The target was prefoldin from fabids.

Target sequence: MLIRRCLRLLKFILSPCMQVQTQIRSKETDKKRAFLTMEELKQVPDDTNVYKSIGKTFVLEKKATLMNEQENKFKDSETSITALQSSKEYLEKQIAEVENNLRELLQQDPGLARQIMSMNV

Starting minibinder sequence: QSLETKTFTVGVNASLLLLLIRIGQGMSKDEAYARLSYLEEEARKAGDTFGLEEVEEIRRIVDAAPN

In silico complex, binder last:
Amino acid sequence: MLIRRCLRLLKFILSPCMQVQTQIRSKETDKKRAFLTMEELKQVPDDTNVYKSIGKTFVLEKKATLMNEQENKFKDSETSITALQSSKEYLEKQIAEVENNLRELLQQDPGLARQIMSMNV
Amino acid sequence: QSLETKTFTVGVNASLLLLLIRIGQGMSKDEAYARLSYLEEEARKAGDTFGLEEVEEIRRIVDAAPN
């Protein structure tokens, strides 16, 4: 009973950290995609219209407009990554505090340590 | 339920975990109730609906504990 409550709380402490990492990877992918799209657009003549996908349709847009959209996506991704990195640092500090307290507790209670280790948490 | 909200609740949920461990180590009922009341208010401020549920479960554990 007590161990199950501890594991539930631990999950809710650790889950946001894993979610932040997933979001960082997603935003890094978005940033890379925007960069690669800008590199492709550089090969297109400046006066060329390019098809842009909007939902299930395509519309023609100027190269300069599409380039600006990709630059904004790149910048937005960078801003998001910076904010997510700050959240990650906060979560890592909270997790480190929990780990230190648990380590002290497990030194005082070897029976509890065995229960936790048998759960592979 | 946003990631930002979940991030802000980690401090509260960490404090609840530490409280639960100290209750298991023999914290008095009076101290446990005082800490639960404090963390309940912190959970409400943080929008930590999971934490509020855990406060009630921990309160039931304290209620059932021998003095």
């Amino acid at each position: 009973m007590l161990i199950r409550r501890c594991l539930r709380l631990l999950k809710f402490i650790l889950s946001p950290c894993m979610q932040v990492q997933t979001q960082i990877r997603s935003k890094e992918t978005d940033k890379k995609r925007a960069f690669l799209t800008m590199e492709e657009l550089k090969q297109v003549p400046d006066d060329t219209n390019v098809y842009k996908s909007i939902g299930k349709t395509f519309v023609l847009e100027k190269k300069a407009t599409l380039m600006n959209e990709q630059e904004n996506k790149f910048k937005d991704s960078e801003t998001s990554i910076t904010a997510l990195q700050s959240s990650k640092e906060y979560l890592e500090k909270q997790i480190a505090e929990v780990e230190n307290n648990l380590r002290e507790l497990l030194q005082q209670d070897p029976g509890l340590a065995r229960q936790i280790m048998s759960m592979n948490v | 339920q946003s990631l930002e909200t979940k991030t802000f609740t980690v401090g509260v949920n960490a404090s609840l975990l530490l409280l639960l461990i100290r209750i298991g180590q023999g914290m008095s009922k009076d101290e446990a109730y005082a800490r639960l009341s404090y963390l309940e208010e912190e959970a409400r401020k943080a929008g930590d609906t999971f934490g509020l549920e855990e406060v009630e479960e921990i309160r039931r554990i304290v209620d059932a504990a021998p003095n």

Nothing reported here was measured; every structure and every outcome is a computed prediction.

## Design 1: E54Y

E54Y was predicted to bind more weakly than the starting design, which remained the incumbent. In the binder's third helix, E54 had formed salt bridges with target R5 and R8 and rested against L9. With tyrosine, the binder could not be placed reliably, plausibly because a neutral ring cannot replace a carboxylate paired with two arginines.

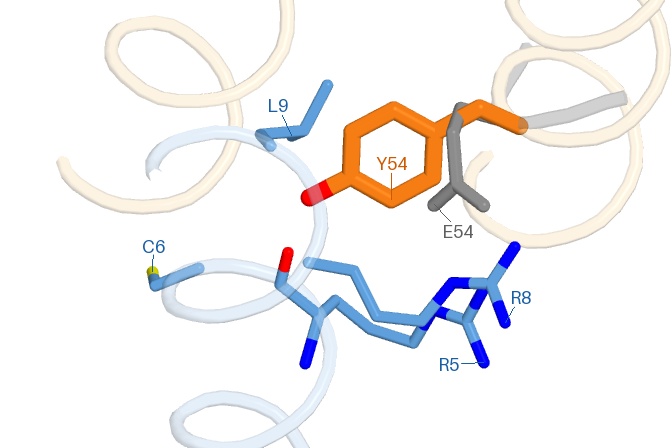
E54Y laid onto the earlier pose, with the old side chain gray, the new one orange and target R5, C6, R8 and L9 blue. Dashes in these pictures mark polar contacts in a single prediction; the text counts only contacts that most of the models share.

## Design 2: R22K

The calculation was indifferent to R22K, and the edit was not kept. R22, in the binder's first helix, had only grazed target N101, and lysine made no lasting contact. Exchanging one positive residue for another at so peripheral a site apparently mattered little.

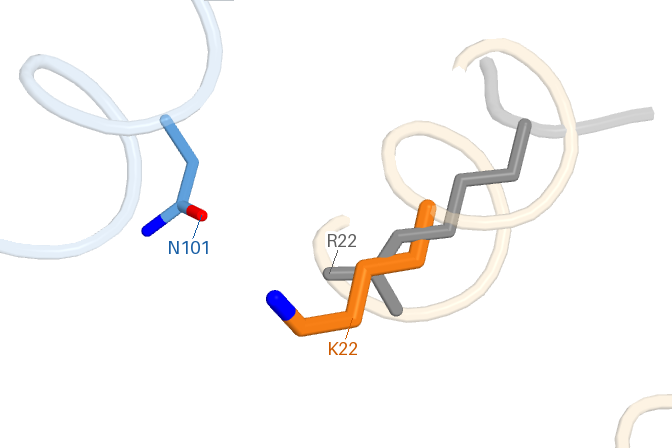
R22K with target N101.

## Design 3: T7N, N13Q and G24M

Together, T7N, N13Q and G24M outperformed the incumbent in silico and were carried forward. In the binder's first helix, T7 had lain against target Y90 and L91, whereas N7 kept Y90 and hydrogen-bonded to S87. G24 had scarcely reached target L2, but methionine extended onto L2, I3 and L105. Q13 touched target I13 more lightly than N13 had.

Elsewhere, binder L3 moved from target Q19, V20 and Q23 to A83 and L84, and binder I21 gained target N101. Both the hydrogen bond and the added hydrophobic cover may have helped, but their effects could not be separated.

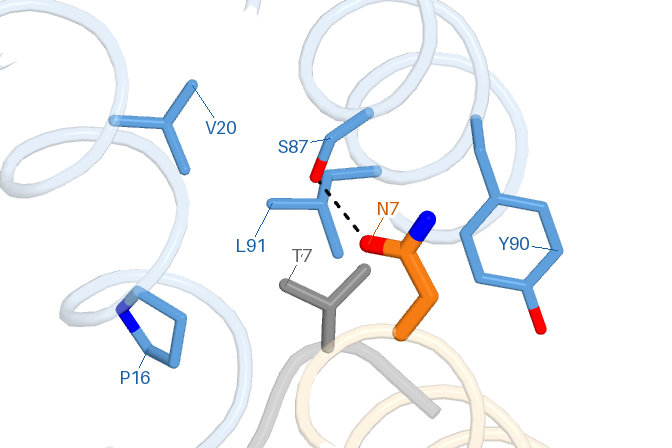
T7N with target P16, V20, S87, Y90 and L91.

## Design 4: L3D

L3D was strongly disfavored by the calculation. Near the start of the binder's first helix, L3 had nestled against target A83 and L84, and the variant had no dependable pose. Aspartate is costly to withdraw from water and probably found no compensation on this nonpolar patch.

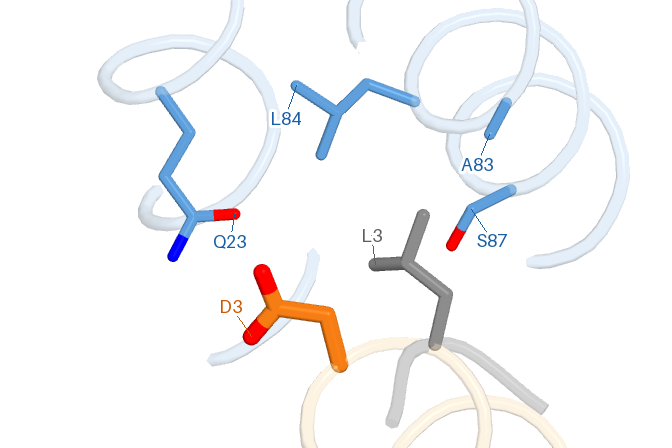
L3D laid onto the earlier pose, with target Q23, A83, L84 and S87.

## Design 5: Q13N, E54I and I61K

Predicted binding was far weaker with Q13N, E54I and I61K, and the arrangement of the complex became uncertain. Q13N changed a residue in only glancing contact. E54I, however, removed the partner of target R5 and R8, while I61K put a positive charge where the third helix had met target L2. Together they may have set that helix at odds with the target's basic amino terminus.

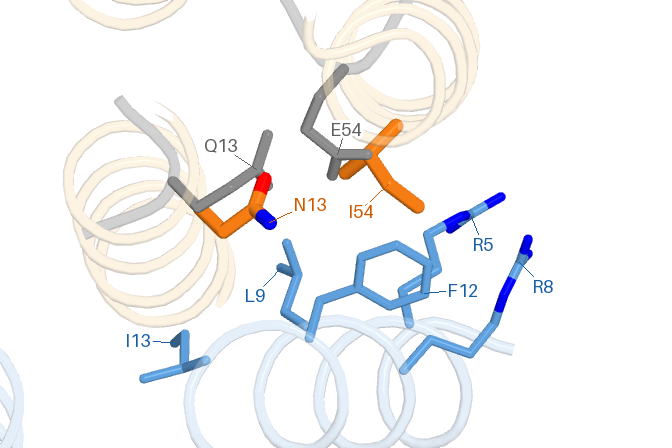
E54I and Q13N with target R5, R8, L9, F12 and I13.

## Design 6: Q13F, M24Q and E57R

The combination of Q13F, M24Q and E57R underperformed in silico. F13 made fuller contact with target L9 and F12, but Q24 lost target I3 while keeping L2 and L105. E57R replaced a salt bridge to target R5 with two neighboring positive charges, and binder I61 slid from target L2 to R5. Repulsion and poorer hydrophobic cover may have outweighed any benefit from the ring.

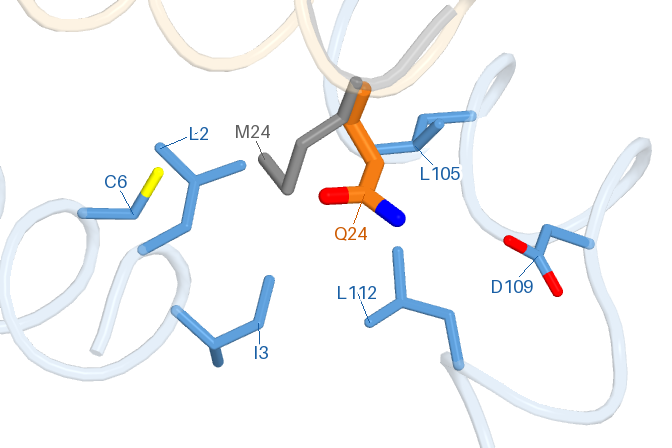
M24Q with target residues including L2, I3 and L105.

## Design 7: A14Y

A14Y left predicted binding about unchanged and was not adopted. Binder A14 had sat against target Q94, whereas tyrosine met target L102, L106 and I116 in a different pose. The larger side chain thus came with another way of docking, which offered no clear advantage.

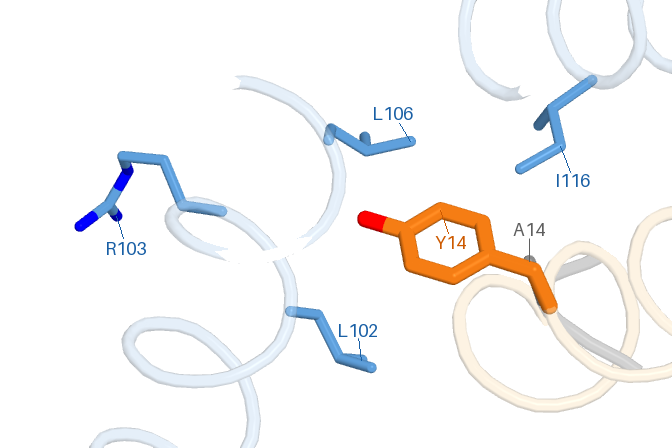
A14Y with target L102, R103, L106 and I116, the old binder laid onto the new pose.

## Design 8: L20F, I23V and I61S

With L20F, I23V and I61S, the design fell far behind the incumbent in silico, and no trustworthy complex emerged. Binder L20 had fitted against target R5 and C6, while target L2 had been contacted by binder I61 and brushed by I23. Phenylalanine may have crowded the first site as the smaller residues uncovered the second.

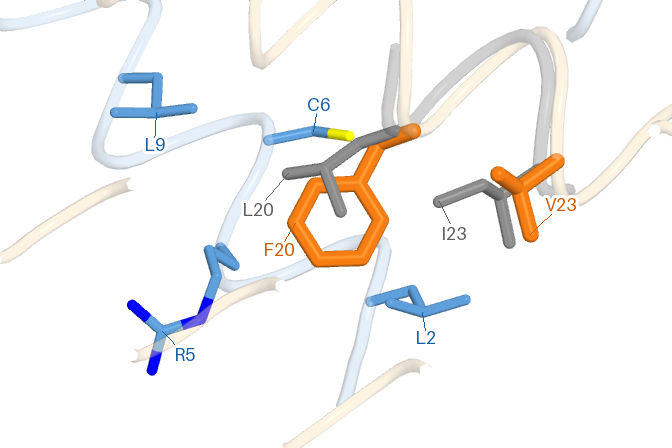
L20F and I23V laid onto the earlier pose, with target L2, R5, C6 and L9.

## Design 9: K6T, E57D and I61N

The calculation disfavored K6T, E57D and I61N and left the binder's placement unresolved. K6 had leaned on target P16, E57 had paired with target R5, and I61 had covered target L2. Threonine and aspartate have less reach than the residues they replaced, and asparagine suits a leucine neighbor poorly, so any of them could have contributed.

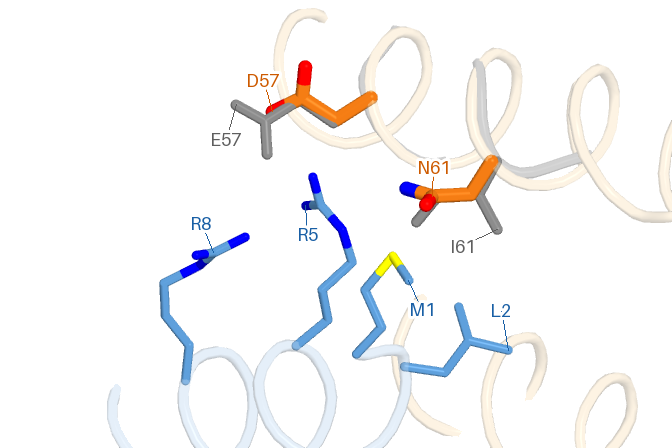
I61N and E57D with target M1, L2, R5 and R8.

## Design 10: L16V, M24E and Q25M

L16V, M24E and Q25M gave much weaker predicted binding, without a well-defined pose. Binder L16 had only skimmed target L9, so the other edits seemed likelier causes. M24E brought charge to the hydrophobic patch of target L2, I3 and L105, and Q25M removed the amide that had hydrogen-bonded to target Q108.

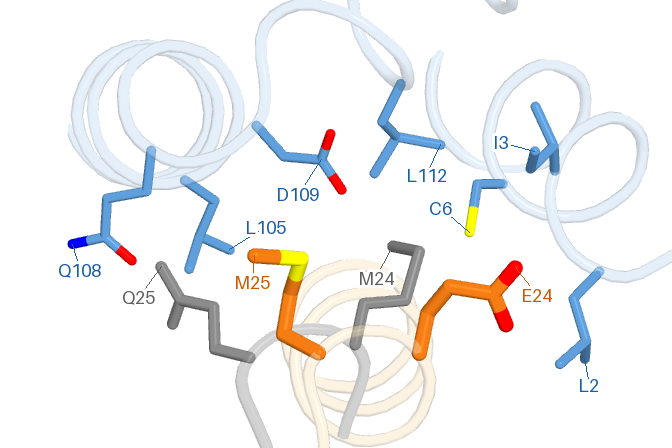
M24E and Q25M with target residues including L2, I3, L105 and Q108.

## Design 11: Q13R, I21E and I61Y

The design carrying Q13R, I21E and I61Y underperformed by a wide margin in silico and could not be docked convincingly. Binder I21 had lodged against target N101, L102 and L105, a largely nonpolar setting likely to penalize glutamate. Added bulk at position 61, beside target L2, or at the lightly engaged position 13 could not be excluded as a cause.

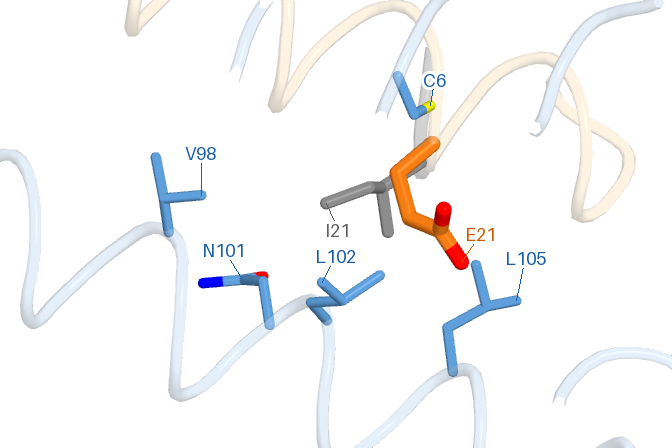
I21E laid onto the earlier pose, with target C6, V98, N101, L102 and L105.

## Design 12: V10T, L18N and E54M

V10T, L18N and E54M were heavily disfavored by the calculation, which settled on no reliable pose. Binder V10 had contacted target I13, P16 and L91, and binder L18 had lain along target E97, V98 and N101. Both became polar, while position 54 lost the charge that paired with target R5 and R8. Hydrophobic packing and electrostatic attraction probably suffered together.

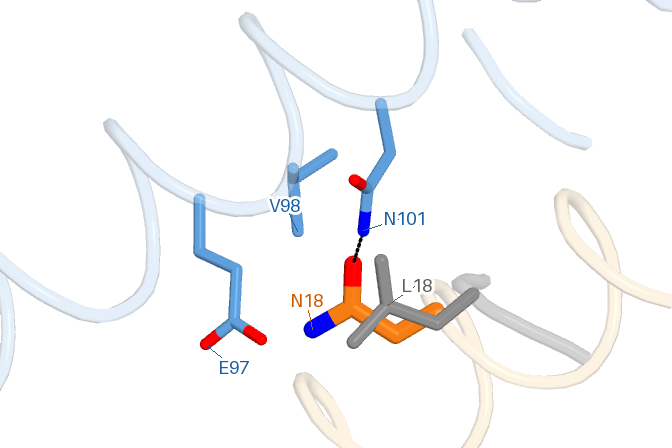
L18N with target E97, V98 and N101.

## Design 13: K6R

The K6R design was predicted to bind far more tightly and became the incumbent. Arginine, early in the binder's first helix, preserved lysine's contact with target P16 and added a hydrogen bond to target Q23. Since this was the only edit and the charge was unchanged, the gain probably reflected the reach and hydrogen-bonding geometry of the guanidinium group.

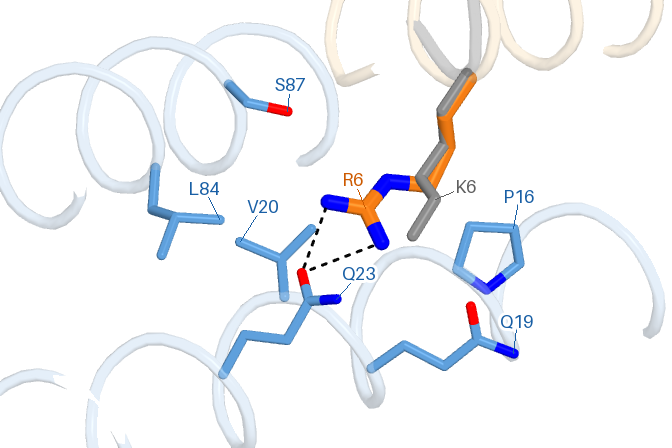
K6R with target residues including P16, V20 and Q23.

## Design 14: L20Y

Against the new incumbent, L20Y underperformed severely in silico. Tyrosine kept leucine's contacts with target R5 and C6, added L2 and L9, and hydrogen-bonded to R5, so the contacts did not explain the result. Considered alongside the earlier design containing L20F, it suggested that an aromatic ring fitted this site poorly.

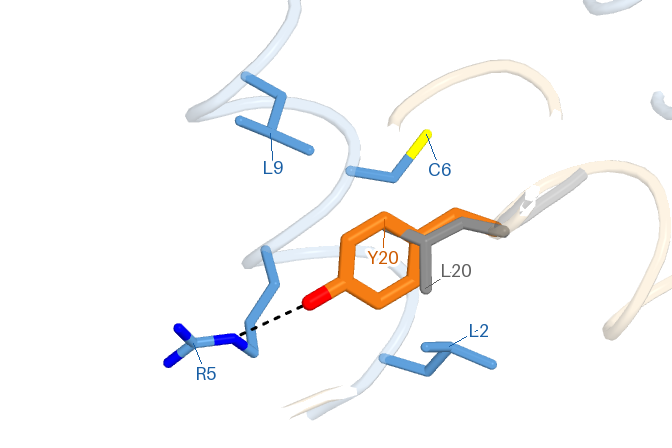
L20Y with target L2, R5, C6 and L9.

## Design 15: L18F

Much weaker binding was predicted for L18F. Leucine had rested on target E97, V98 and N101, whereas phenylalanine met L102, L106 and I116 in a shifted pose. Binder N7, L17 and I21 lost their packing against target S87, V98 and N101, respectively. The ring seemed to be accommodated at the expense of contacts along the first helix.

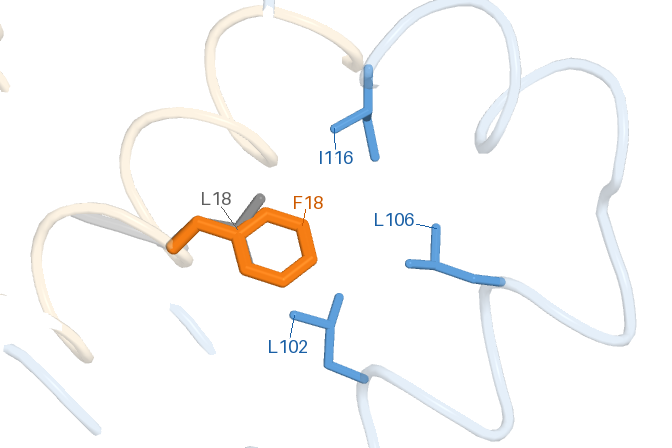
L18F with target L102, L106 and I116, the old binder laid onto the new pose.

## Design 16: N7Y, Q13N and L18K

As a group, N7Y, Q13N and L18K were sharply disfavored by the calculation. Y7 gained target L91 but lost the hydrogen bond to S87, and N13 touched target L9 instead of I13. K18 formed a salt bridge with target E97 but gave up V98. Binder R6 also lost target P16 and Q23. New contacts, including a salt bridge from binder E54 to target R8, apparently could not offset these losses.

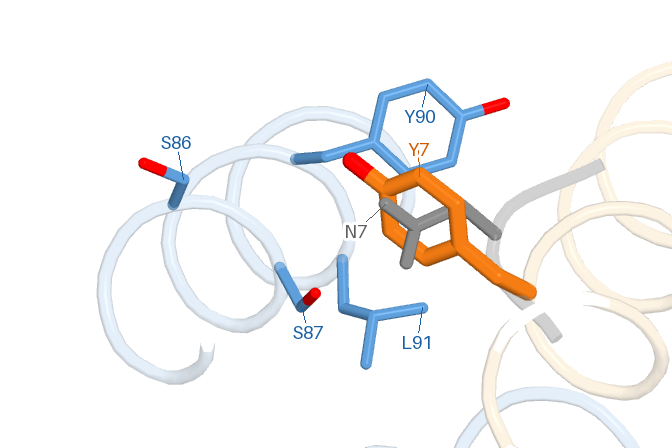
N7Y with target S86, S87, Y90 and L91.

## Design 17: G11N, L17Y and F50E

With G11N, L17Y and F50E, the binder was predicted to bind far more weakly, and in a different pose. Position 11 moved from the fringe of target Y90 and Q94 to L112 and Q115. Y17 lost target L9, gained I3 and L102, and hydrogen-bonded to the backbone of V98. Position 50, in the third helix, traded packing against target L9 and F12 for a salt bridge with R4. The new polar contacts seemed a poor substitute for the original hydrophobic fit.

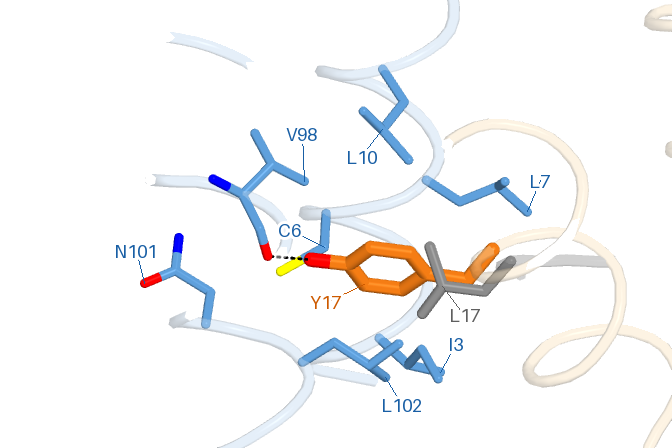
L17Y with target residues including I3, C6, V98 and L102, the old binder laid onto the new pose.

## Design 18: Q13R, L17I and F50Y

Q13R, L17I and F50Y were favored by the calculation and retained. R13 still lay against target I13, I17 kept target C6, L9, L10 and V98, and Y50 held target F12 while releasing L9. Elsewhere, binder R6 gained target V20, binder E54 gained a salt bridge to target R8, and binder I61 reached target R5. The benefit may have come from a subtle resettling of the interface, and no single edit could be credited.

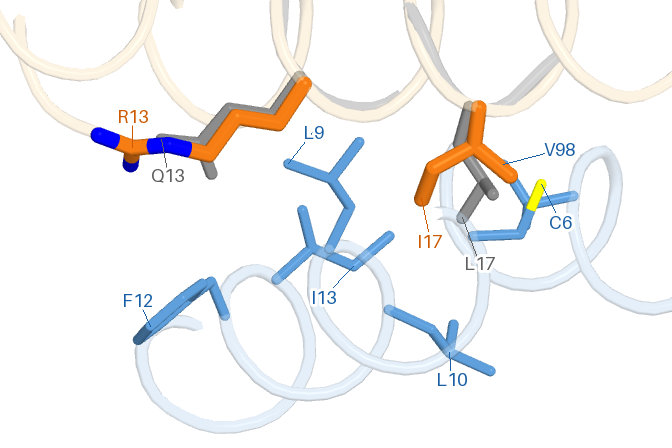
L17I and Q13R with target C6, L9, L10, F12, I13 and V98.

## What the predictions favored

Design 18 was the best overall and was predicted to bind far more tightly than the start, from which it differed by K6R, T7N, N13R, L17I, G24M and F50Y.

Final sequence: QSLETRNFTVGVRASLILLLIRIMQGMSKDEAYARLSYLEEEARKAGDTYGLEEVEEIRRIVDAAPN

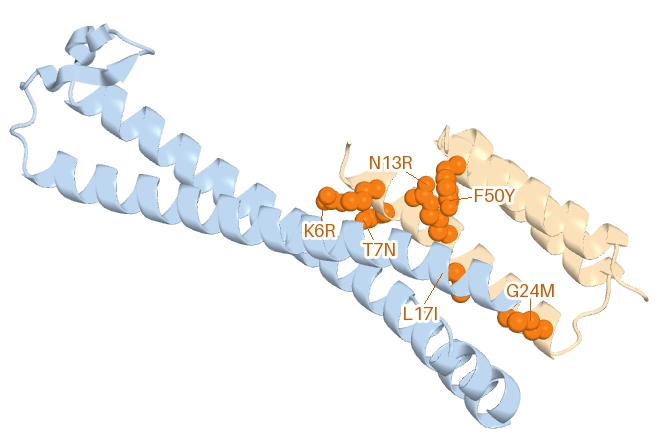
The final complex, with the target pale blue, the binder pale orange and side chains that differ from the start as orange spheres.

The predictions favored a first helix that laid nonaromatic hydrophobic side chains along the target's helices, namely binder L3, V10, I17, L18, L20, I21 and M24. Hydrogen bonds bordered this strip, from binder R6, N7, R22 and Q25 to target Q23, S87, N101 and Q108, respectively. Arginine at position 6 was the only improvement isolated by a single edit, whereas position 22 tolerated lysine. On the third helix, the preferred designs had an aromatic residue at 50 against target F12, glutamates at 54 and 57 facing the target's R5 and R8 patch, and isoleucine at 61 beside target L2.

Single edits argued against aspartate at binder position 3, aromatic rings at 18 and 20, and loss of the acid at 54. Less directly, combined edits argued against negative charge at 21, 24 or 50 and positive charge at 57 or 61. In the predictions, this target favored a binder that kept its hydrophobic strip modest in bulk, met the arginines with acids and added hydrogen bonds without disturbing the pose.